User: The target is a bacterial DUF5615 domain-containing protein.

Target sequence: MASFYANENFPLQVVEHLRALGHDVLTSHDAGQANQAIPDEEVLDYATNVGRIVVTLNRRDFILLHRRHPNHAGIVVCTVDADFSGQAQRVRDAVCAVEGMRSQLVRVNRPS

Starting nanobody sequence: EVQLVESGGGLVQAGGSLRLSCVASGITVSGRWMAWYRQPPGNERDWVATIGRRWINYADSVKGRFTVSRDNAKNTLYLQMNSLEPEDTATYYCWDLLYLIWGQGTLVTVSS

Folding the sequences together gives this model.
């Protein structure tokens, strides 16, 4: 059972499917952080402070942040995918495949 | 067990200053993601400022007039409010972003 922080542009529909799979997902709106111009580095710091895995569509910036600040609670970078239920399942599966998400970045791609 | 208690509100003339305090118990203020919100009479709660471990931002309406700071020895978050305007009249709330809890609020009334 993993806890996630969905950054501001992550699709609410995927969040809802992750919650239906039994995951605790906190969105930027839930955390009272929407529309505050929070830089991605500070998003990662917040998520780390609250012990949550970042789930995001912003792959390039979060891969670079992982390299710069590896001590985090985990990062899942996703491609855009209209299959919201399938994307949520692949996020669950990717997280379950590792021995713990601390300091890990995993990639979840749309199937070809 | 976690409690946030705001104080320092009151009646002040336009152009005046006030410093609000948020005293925390059950949590440590140092390095913690916290925020100030305000609720004008008859209106929704509005974001005022957020302080993270190394990042601070303010709503446009208060930038340059309001300052957030911490006193770690007193476990207290401050909001220094200068150049107060009647539009700043509101109940001011402290918000803990880790446990997502509010204080009870402190009323600020700015007269012309």
């Amino acid at each position: 059972m993993a806890s996630f922080y969905a950054n501001e542009n992550f699709p609410l529909q995927v969040v809802e499917h992750l919650r239906a799979l039994g995951h605790d997902v906190l969105t930027s709106h839930d955390a009272g952080q929407a529309n505050q111009a929070i830089p991605d580095e500070e998003v990662l710091d917040y998520a780390t402070n609250v012990g949550r895995i970042v789930v995001t569509l912003n792959r390039r910036d979060f891969i670079l942040l992982h390299r710069r600040h590896p001590n985090h609670a985990g990062i899942v970078v996703c491609t855009v995918d209209a299959d919201f239920s399938g994307q949520a399942q692949r996020v669950r599966d990717a997280v379950c495949a590792v021995e713990g998400m601390r300091s890990q970045l995993v990639r979840v791609n749309r199937p070809s | 067990e976690v409690q946030l208690v705001e104080s320092g509100g009151g009646l002040v003339q336009a152009g005046g200053s006030l410093r609000l305090s948020c005293v925390a118990s059950g949590i440590t203020v140092s390095g913690r993601w916290m925020a100030w919100y305000r609720q004008p009479p008859g209106n929704e709660r509005d974001w005022v400022a957020t302080i993270g471990r190394r990042w601070i931002n303010y709503a446009d309406s208060v930038k340059g007039r309001f300052t957030v700071s911490r006193d770690n020895a007193k476990n207290t978050l401050y909001l220094q409010m200068n150049s107060l305007e009647p539009e700043d009249t509101a109940t001011y709330y402290c918000w803990d972003l880790l446990y997502l809890i509010w204080g009870q609020g402190t009323l600020v009334t700015v007269s012309s």

Every structure and binding effect discussed here is computed rather than measured.

For the first trial, I'm worried that changing the binder's arginine 54 to lysine might wreck binding. Should I be?

Advisor: No, predicted binding stays about the same. Arg54, in CDR2 (numbering runs sequentially along each chain), forms salt bridges with the target's helical Glu41, Glu42 and Asp45. Lysine keeps the positive charge but makes no steady contact, which suggests those bridges are not decisive. The starting design remains the reference, the best so far.

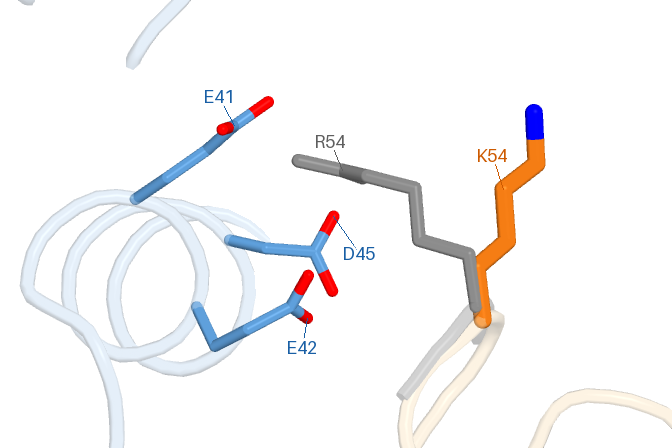
Arginine 54 to lysine beside target Glu41, Glu42 and Asp45, with the old side chain gray, the new one orange and target residues blue. These views use one predicted model apiece and draw its polar contacts as dashes; only those that persist from model to model count as bonds in the text.

User: Does the binder hold the target more tightly with leucine 100 to aspartate?

Advisor: No, predicted binding is far weaker. Leu100, in CDR3, packs against the target's Ala31, whereas the aspartate variant has no reliable pose. A charge may be poorly suited to that small nonpolar contact.

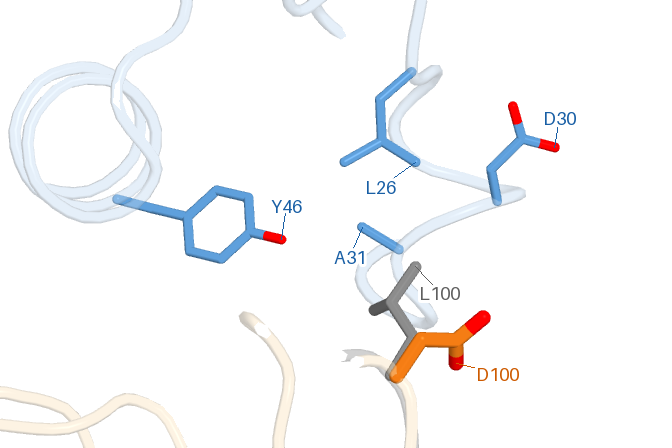
Leucine 100 to aspartate, overlaid on the earlier pose, with target Leu26, Asp30, Ala31 and Tyr46.

User: Tag leucine 100 to asparagine as better, worse or a tie.

Advisor: Worse, by a large predicted margin. Again, leucine's contact with target Ala31 gives way to an uncertain placement of the binder. Asparagine is neutral, so the trouble probably extends beyond charge to the loss of a hydrophobic side chain.

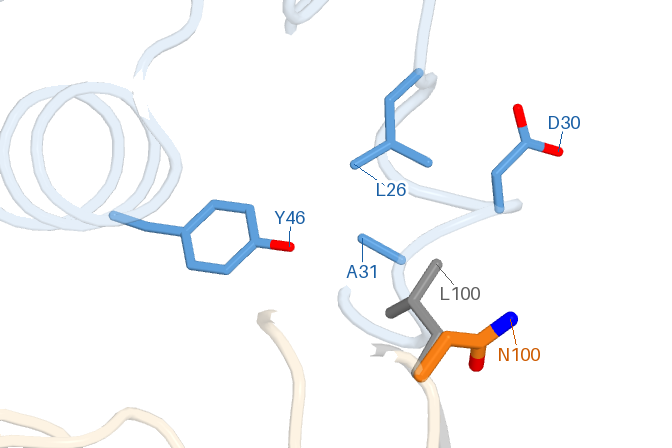
Leucine 100 to asparagine, overlaid on the earlier pose, with target Leu26, Asp30, Ala31 and Tyr46.

User: Explain what leucine 97 to proline does to binding.

Advisor: It enhances predicted binding, and this variant becomes the reference. Leu97, in CDR3, lies against the target's Gln33 and Tyr46, and its backbone hydrogen bonds to Tyr46. Proline keeps both interactions with Tyr46 but leaves Gln33, while the binder's Trp33 gains packing on target Gln33 and Ile38. The compact ring may stiffen the loop and let the tryptophan settle closer.

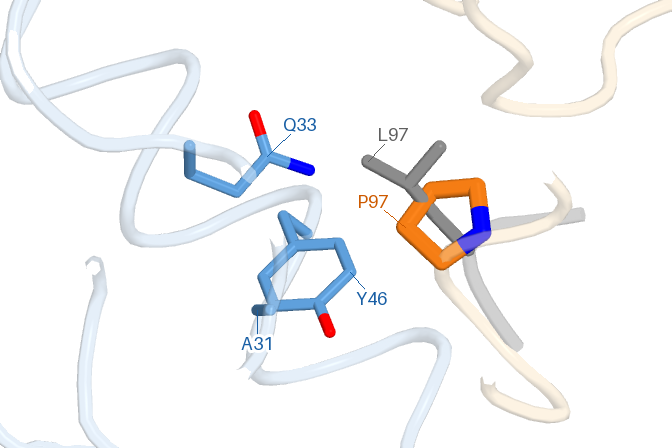
Leucine 97 to proline, with target Ala31, Gln33 and Tyr46.

User: Could tryptophan 55 to tyrosine wreck binding?

Advisor: Yes, binding is predicted to worsen sharply. Trp55, in CDR2, covers the target's loop residues Gln36, Ala37, Ile38 and Pro39, along with Glu42. With tyrosine, no convincing pose emerges. Its smaller ring may cover this partly hydrophobic surface less well.

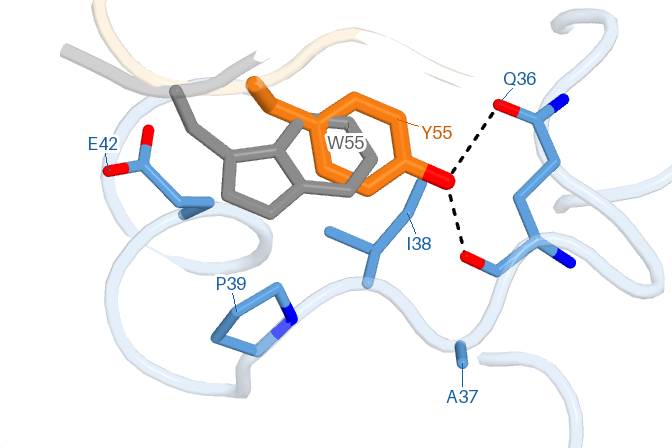
Tryptophan 55 to tyrosine, with target Gln36, Ala37, Ile38, Pro39 and Glu42.

User: Does asparagine 57 to glycine bind more tightly than the reference?

Advisor: Yes, it is predicted to, and the reference now carries Gly57 alongside Pro97. Asn57, in CDR2, hydrogen bonds to the backbone of target Gln36, while glycine makes no lasting contact. The contacts don't explain the gain, though glycine might relieve crowding or backbone strain.

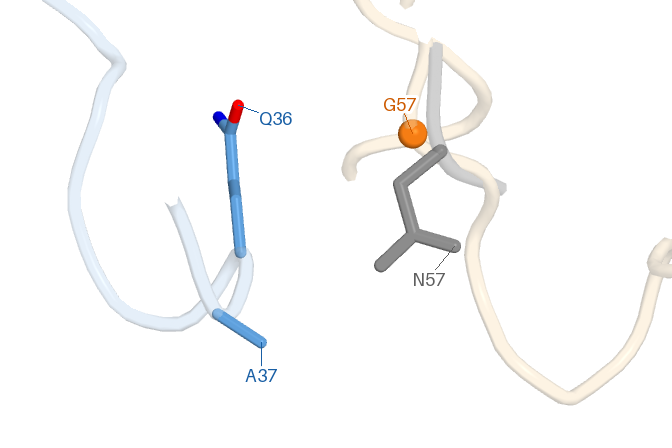
Asparagine 57 to glycine, with target Gln36 and Ala37.

User: Is leucine 98 to tyrosine better, worse or a tie?

Advisor: Much worse, as modelled. Leu98, in CDR3, rests on the target's Val50, and tyrosine extends that packing to Tyr46 and Asn49 on the same helix. However, the binder's Trp33 loses its packing on target Gln33 and its hydrogen bond to Asp45, and Arg54 loses its salt bridge to Asp45. The bulky ring seems to add contact at its neighbors' expense.

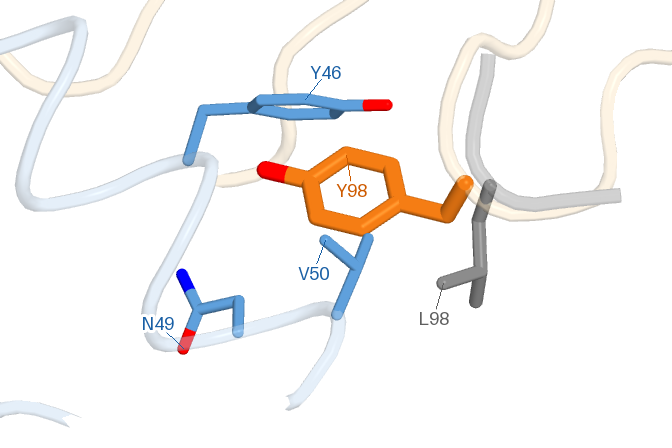
Leucine 98 to tyrosine, with target Tyr46, Asn49 and Val50.

User: What does leucine 100 to phenylalanine do?

Advisor: It greatly impairs predicted binding. In this reference, Leu100 touches Leu26 on a target strand. Phenylalanine does too, but the binder's Trp95 no longer packs against target Ala31. Being hydrophobic is apparently not enough here, and the larger ring may disturb the fit nearby.

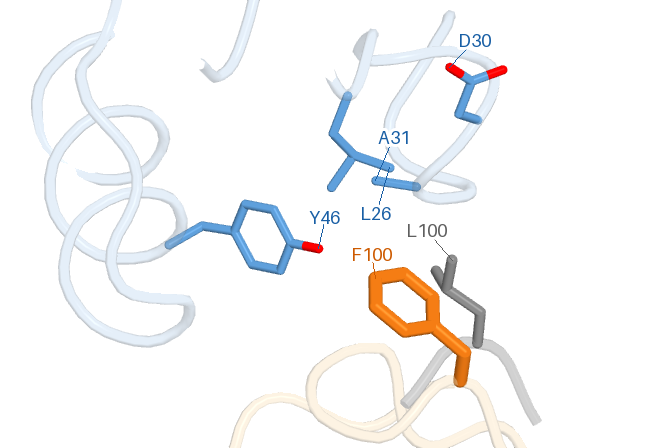
Leucine 100 to phenylalanine, with target Leu26, Asp30, Ala31 and Tyr46.

User: Should I worry about leucine 100 to asparagine now that the reference has Pro97 and Gly57?

Advisor: Yes, the prediction is again far worse. Asparagine gives up leucine's contact with target Leu26 and finds no stable replacement. Hydrogen bonds also vanish from the binder's Tyr37 to the target's Gly32 backbone, from Trp47 to Gln36, and from Trp95 to the Ala31 backbone. Leucine may help hold that whole side of the interface in place.

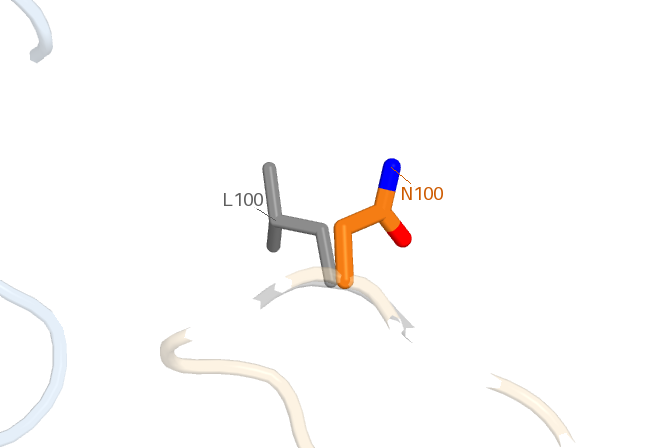
Leucine 100 to asparagine, with the old binder overlaid on the new pose and no target residue near enough to draw.

User: With Gly57 present, does tryptophan 55 to tyrosine bind more tightly than the reference?

Advisor: No, computed binding is much weaker. Like tryptophan, tyrosine sits against target Ile38, Pro39 and Glu42, and it adds a hydrogen bond to the Gln36 backbone. Meanwhile, the binder's Arg54 loses its salt bridge to Asp45. The new bond apparently cannot make up for the smaller ring.

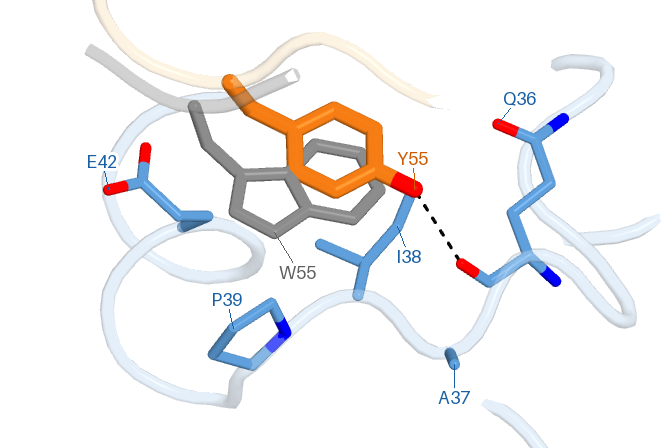
Tryptophan 55 to tyrosine, with target Gln36, Ala37, Ile38, Pro39 and Glu42.

User: Tag proline 97 to asparagine: better, worse or tie?

Advisor: Worse, in the prediction. Asparagine retains the backbone hydrogen bond to target Tyr46 and adds a bond to the Ala31 backbone. It loses proline's packing on Tyr46, though, and the binder's Trp95 stops packing on Ala31. A compact nonpolar ring seems more useful here than another polar contact.

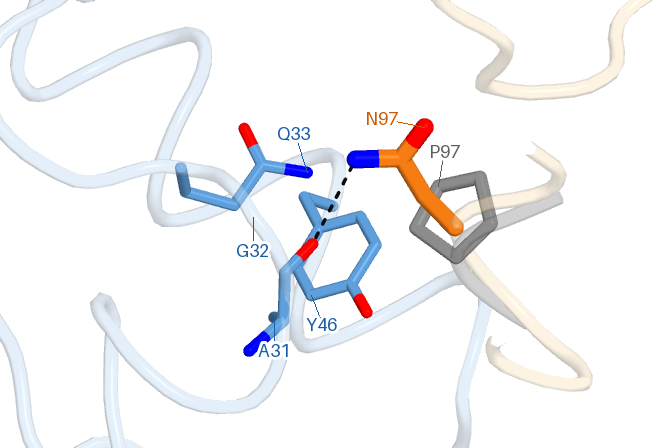
Proline 97 to asparagine, with target Ala31, Gly32, Gln33 and Tyr46.

User: Explain the effect of leucine 98 to isoleucine.

Advisor: It improves predicted binding, so Ile98 joins Pro97 and Gly57 in the reference. Where leucine meets only the target's Val50, isoleucine also reaches Tyr46 and Asn49. Tyrosine touches those same residues, but isoleucine does so without costing contacts elsewhere. Branching nearer the backbone probably lets it fit the helix without added bulk.

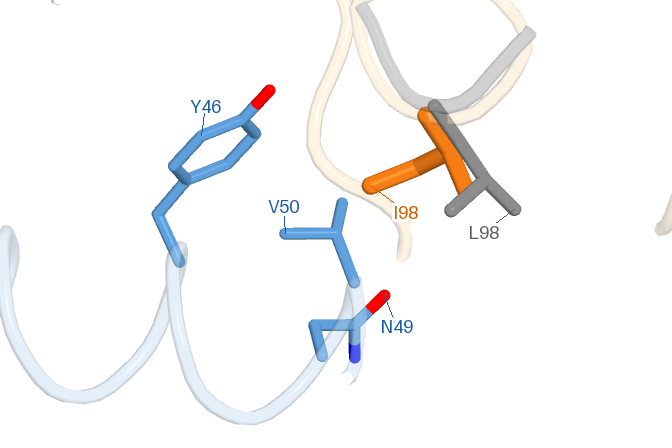
Leucine 98 to isoleucine, with target Tyr46, Asn49 and Val50.

User: I'm worried tyrosine 99 to asparagine might ruin binding. Should I be?

Advisor: No, it seems to leave predicted binding alone. Neither side chain at this CDR3 position makes a persistent contact with the target, which likely explains the tolerance. The reference keeps Tyr99.

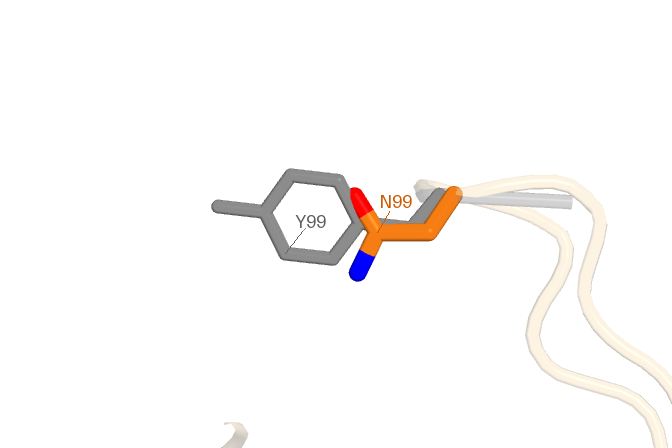
Tyrosine 99 to asparagine, with no target residue near enough to draw.

User: Alongside Ile98, does leucine 100 to phenylalanine give tighter binding?

Advisor: No, binding is expected to weaken. Leu100 now only grazes target Leu26, Asp30 and Ala31. Phenylalanine packs against Leu26, but the binder's Trp95 again loses its packing on Ala31, and Tyr37 loses a hydrogen bond to Gln36. Leucine's value may lie more in accommodating other binder residues than in its own contacts.

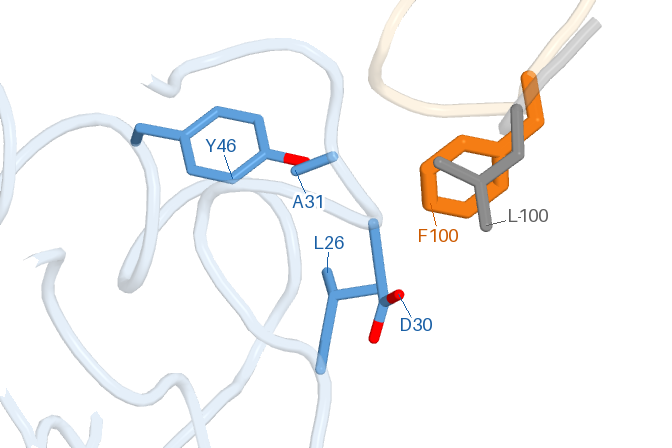
Leucine 100 to phenylalanine, with target Leu26, Asp30, Ala31 and Tyr46.

User: And tryptophan 55 to tyrosine in this reference: better, worse or tie?

Advisor: Worse, by prediction. Tyrosine preserves the contacts with target Ile38, Pro39 and Glu42 and again bonds to the Gln36 backbone. Nothing is lost elsewhere this time, so the contacts alone don't account for the drop. A preference for tryptophan's broader surface would fit every trial at this position.

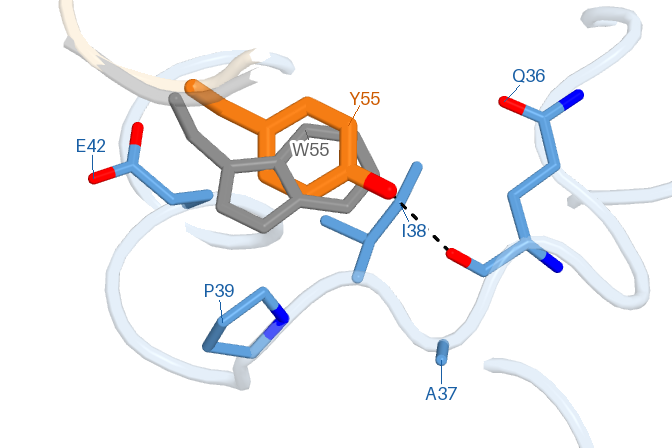
Tryptophan 55 to tyrosine, with target Gln36, Ala37, Ile38, Pro39 and Glu42.

User: What does isoleucine 98 to lysine do to binding?

Advisor: It impairs modelled binding. Lysine keeps isoleucine's contact with target Val50 but leaves Tyr46 and Asn49, and the binder shifts. Its Trp33 trades target Gln33 for Asn49, and its Trp47 gains packing on Gly32. Its Tyr37 swaps hydrogen bonds to the Gly32 backbone and Gln36 for one to the Asp30 backbone. A long, charged side chain seems a poor match for this uncharged patch.

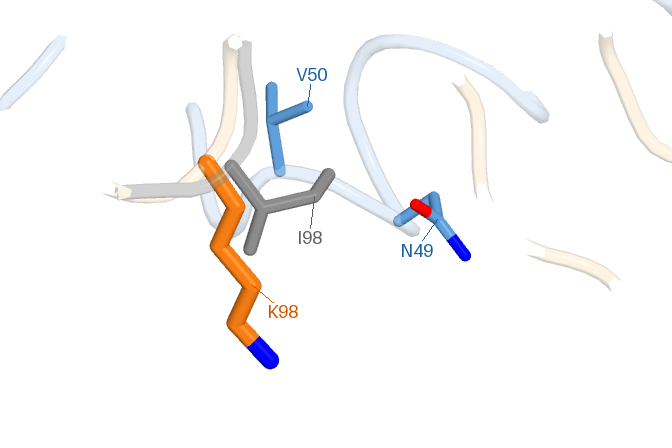
Isoleucine 98 to lysine, with the old binder overlaid on the new pose, beside target Asn49 and Val50.

User: Might tryptophan 33 to alanine wreck binding?

Advisor: Yes, a large loss is predicted. The binder's Trp33, in CDR1, packs against target Gln33, Ile38, Glu42 and Tyr46 and hydrogen bonds to Asp45, spanning the loop and the helix. With alanine, the binder cannot be placed with confidence. A methyl group offers neither that surface nor that bond, so the tryptophan is probably a central anchor.

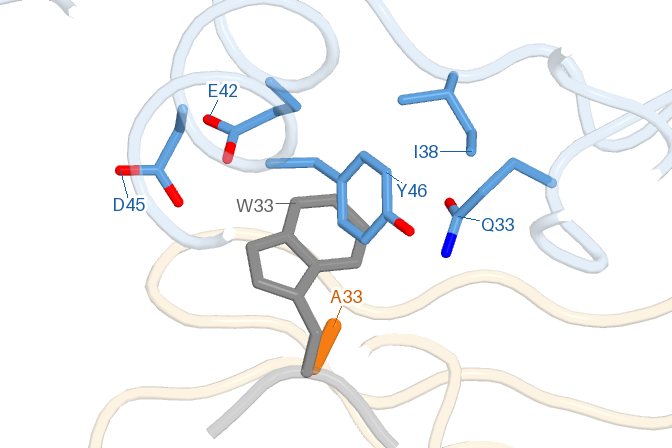
Tryptophan 33 to alanine, overlaid on the earlier pose, with target Gln33, Ile38, Glu42, Asp45 and Tyr46.

User: Does isoleucine 98 to arginine bind more tightly than the reference?

Advisor: No, predicted binding is far weaker. Arginine still touches target Val50, but exchanges isoleucine's packing on Tyr46 and Asn49 for a hydrogen bond to the Asn49 backbone. The pose moves, and the binder's Gly31 and Trp33 form backbone hydrogen bonds to Asn49, which Trp33 also leans on. Trp33 leaves target Gln33, and the binder's Tyr37 loses its bonds to Gly32 and Gln36. As with lysine, the new contacts apparently do not repay the displacement.

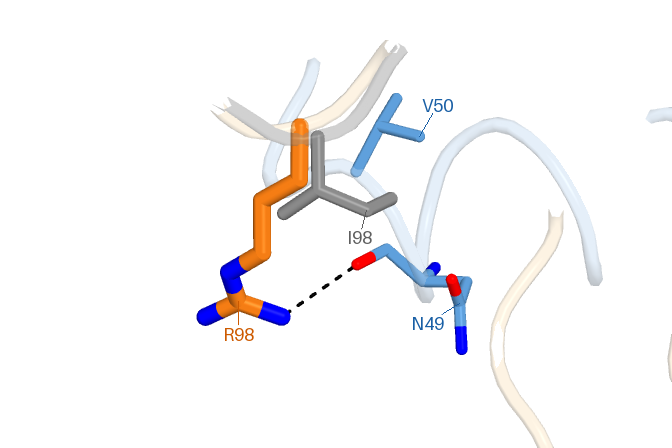
Isoleucine 98 to arginine, with the old binder overlaid on the new pose, beside target Asn49 and Val50.

User: Which design is best overall?

Advisor: The one combining leucine 97 to proline, asparagine 57 to glycine and leucine 98 to isoleucine. It is predicted to bind far better than the starting design, with a confidently modelled interface.

Final sequence: EVQLVESGGGLVQAGGSLRLSCVASGITVSGRWMAWYRQPPGNERDWVATIGRRWIGYADSVKGRFTVSRDNAKNTLYLQMNSLEPEDTATYYCWDPIYLIWGQGTLVTVSS

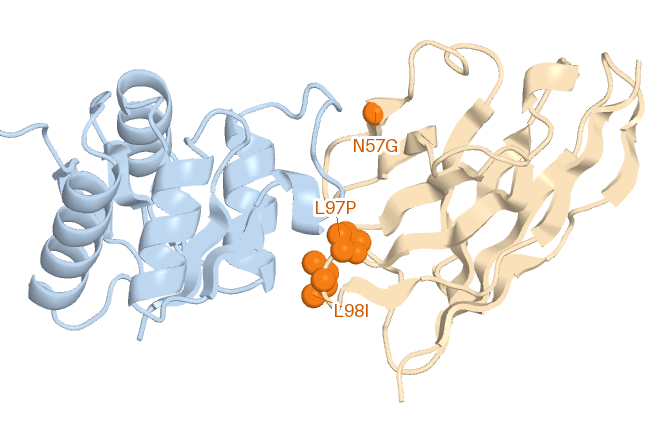
The whole final complex, with the target pale blue, the binder pale orange and side chains that differ from the start as orange spheres.

User: What does this target want from a binder?

Advisor: The predictions favor broad aromatic side chains across the target's loop and adjoining helix. That means tryptophan at binder position 33, reaching from Gln33 and Ile38 to Glu42, Asp45 and Tyr46, and tryptophan at 55, over Ile38, Pro39 and Glu42. In CDR3 they favor compact nonpolar residues: proline at 97 against Tyr46, isoleucine at 98 against Tyr46, Asn49 and Val50, and leucine at 100, despite its light contact. Glycine is preferred to asparagine at 57.

Around these, the binder's Tyr37, Trp47 and Thr50 hydrogen bond to target Gln36, Tyr37 also bonds to Gly32, and Trp95 holds Ala31, although no trial substitutes them. Binder Arg53 pairs with Asp45, and Arg54 with Glu41, Glu42 and Asp45. Position 54 tolerates lysine, and 99 tolerates asparagine.

The predictions argue against smaller side chains at 33 or 55, asparagine at 97, long charged or bulky aromatic residues at 98, and polar or aromatic residues at 100. Above all, they favor a fit that preserves neighboring contacts over one that adds a hydrogen bond or extra bulk at their expense.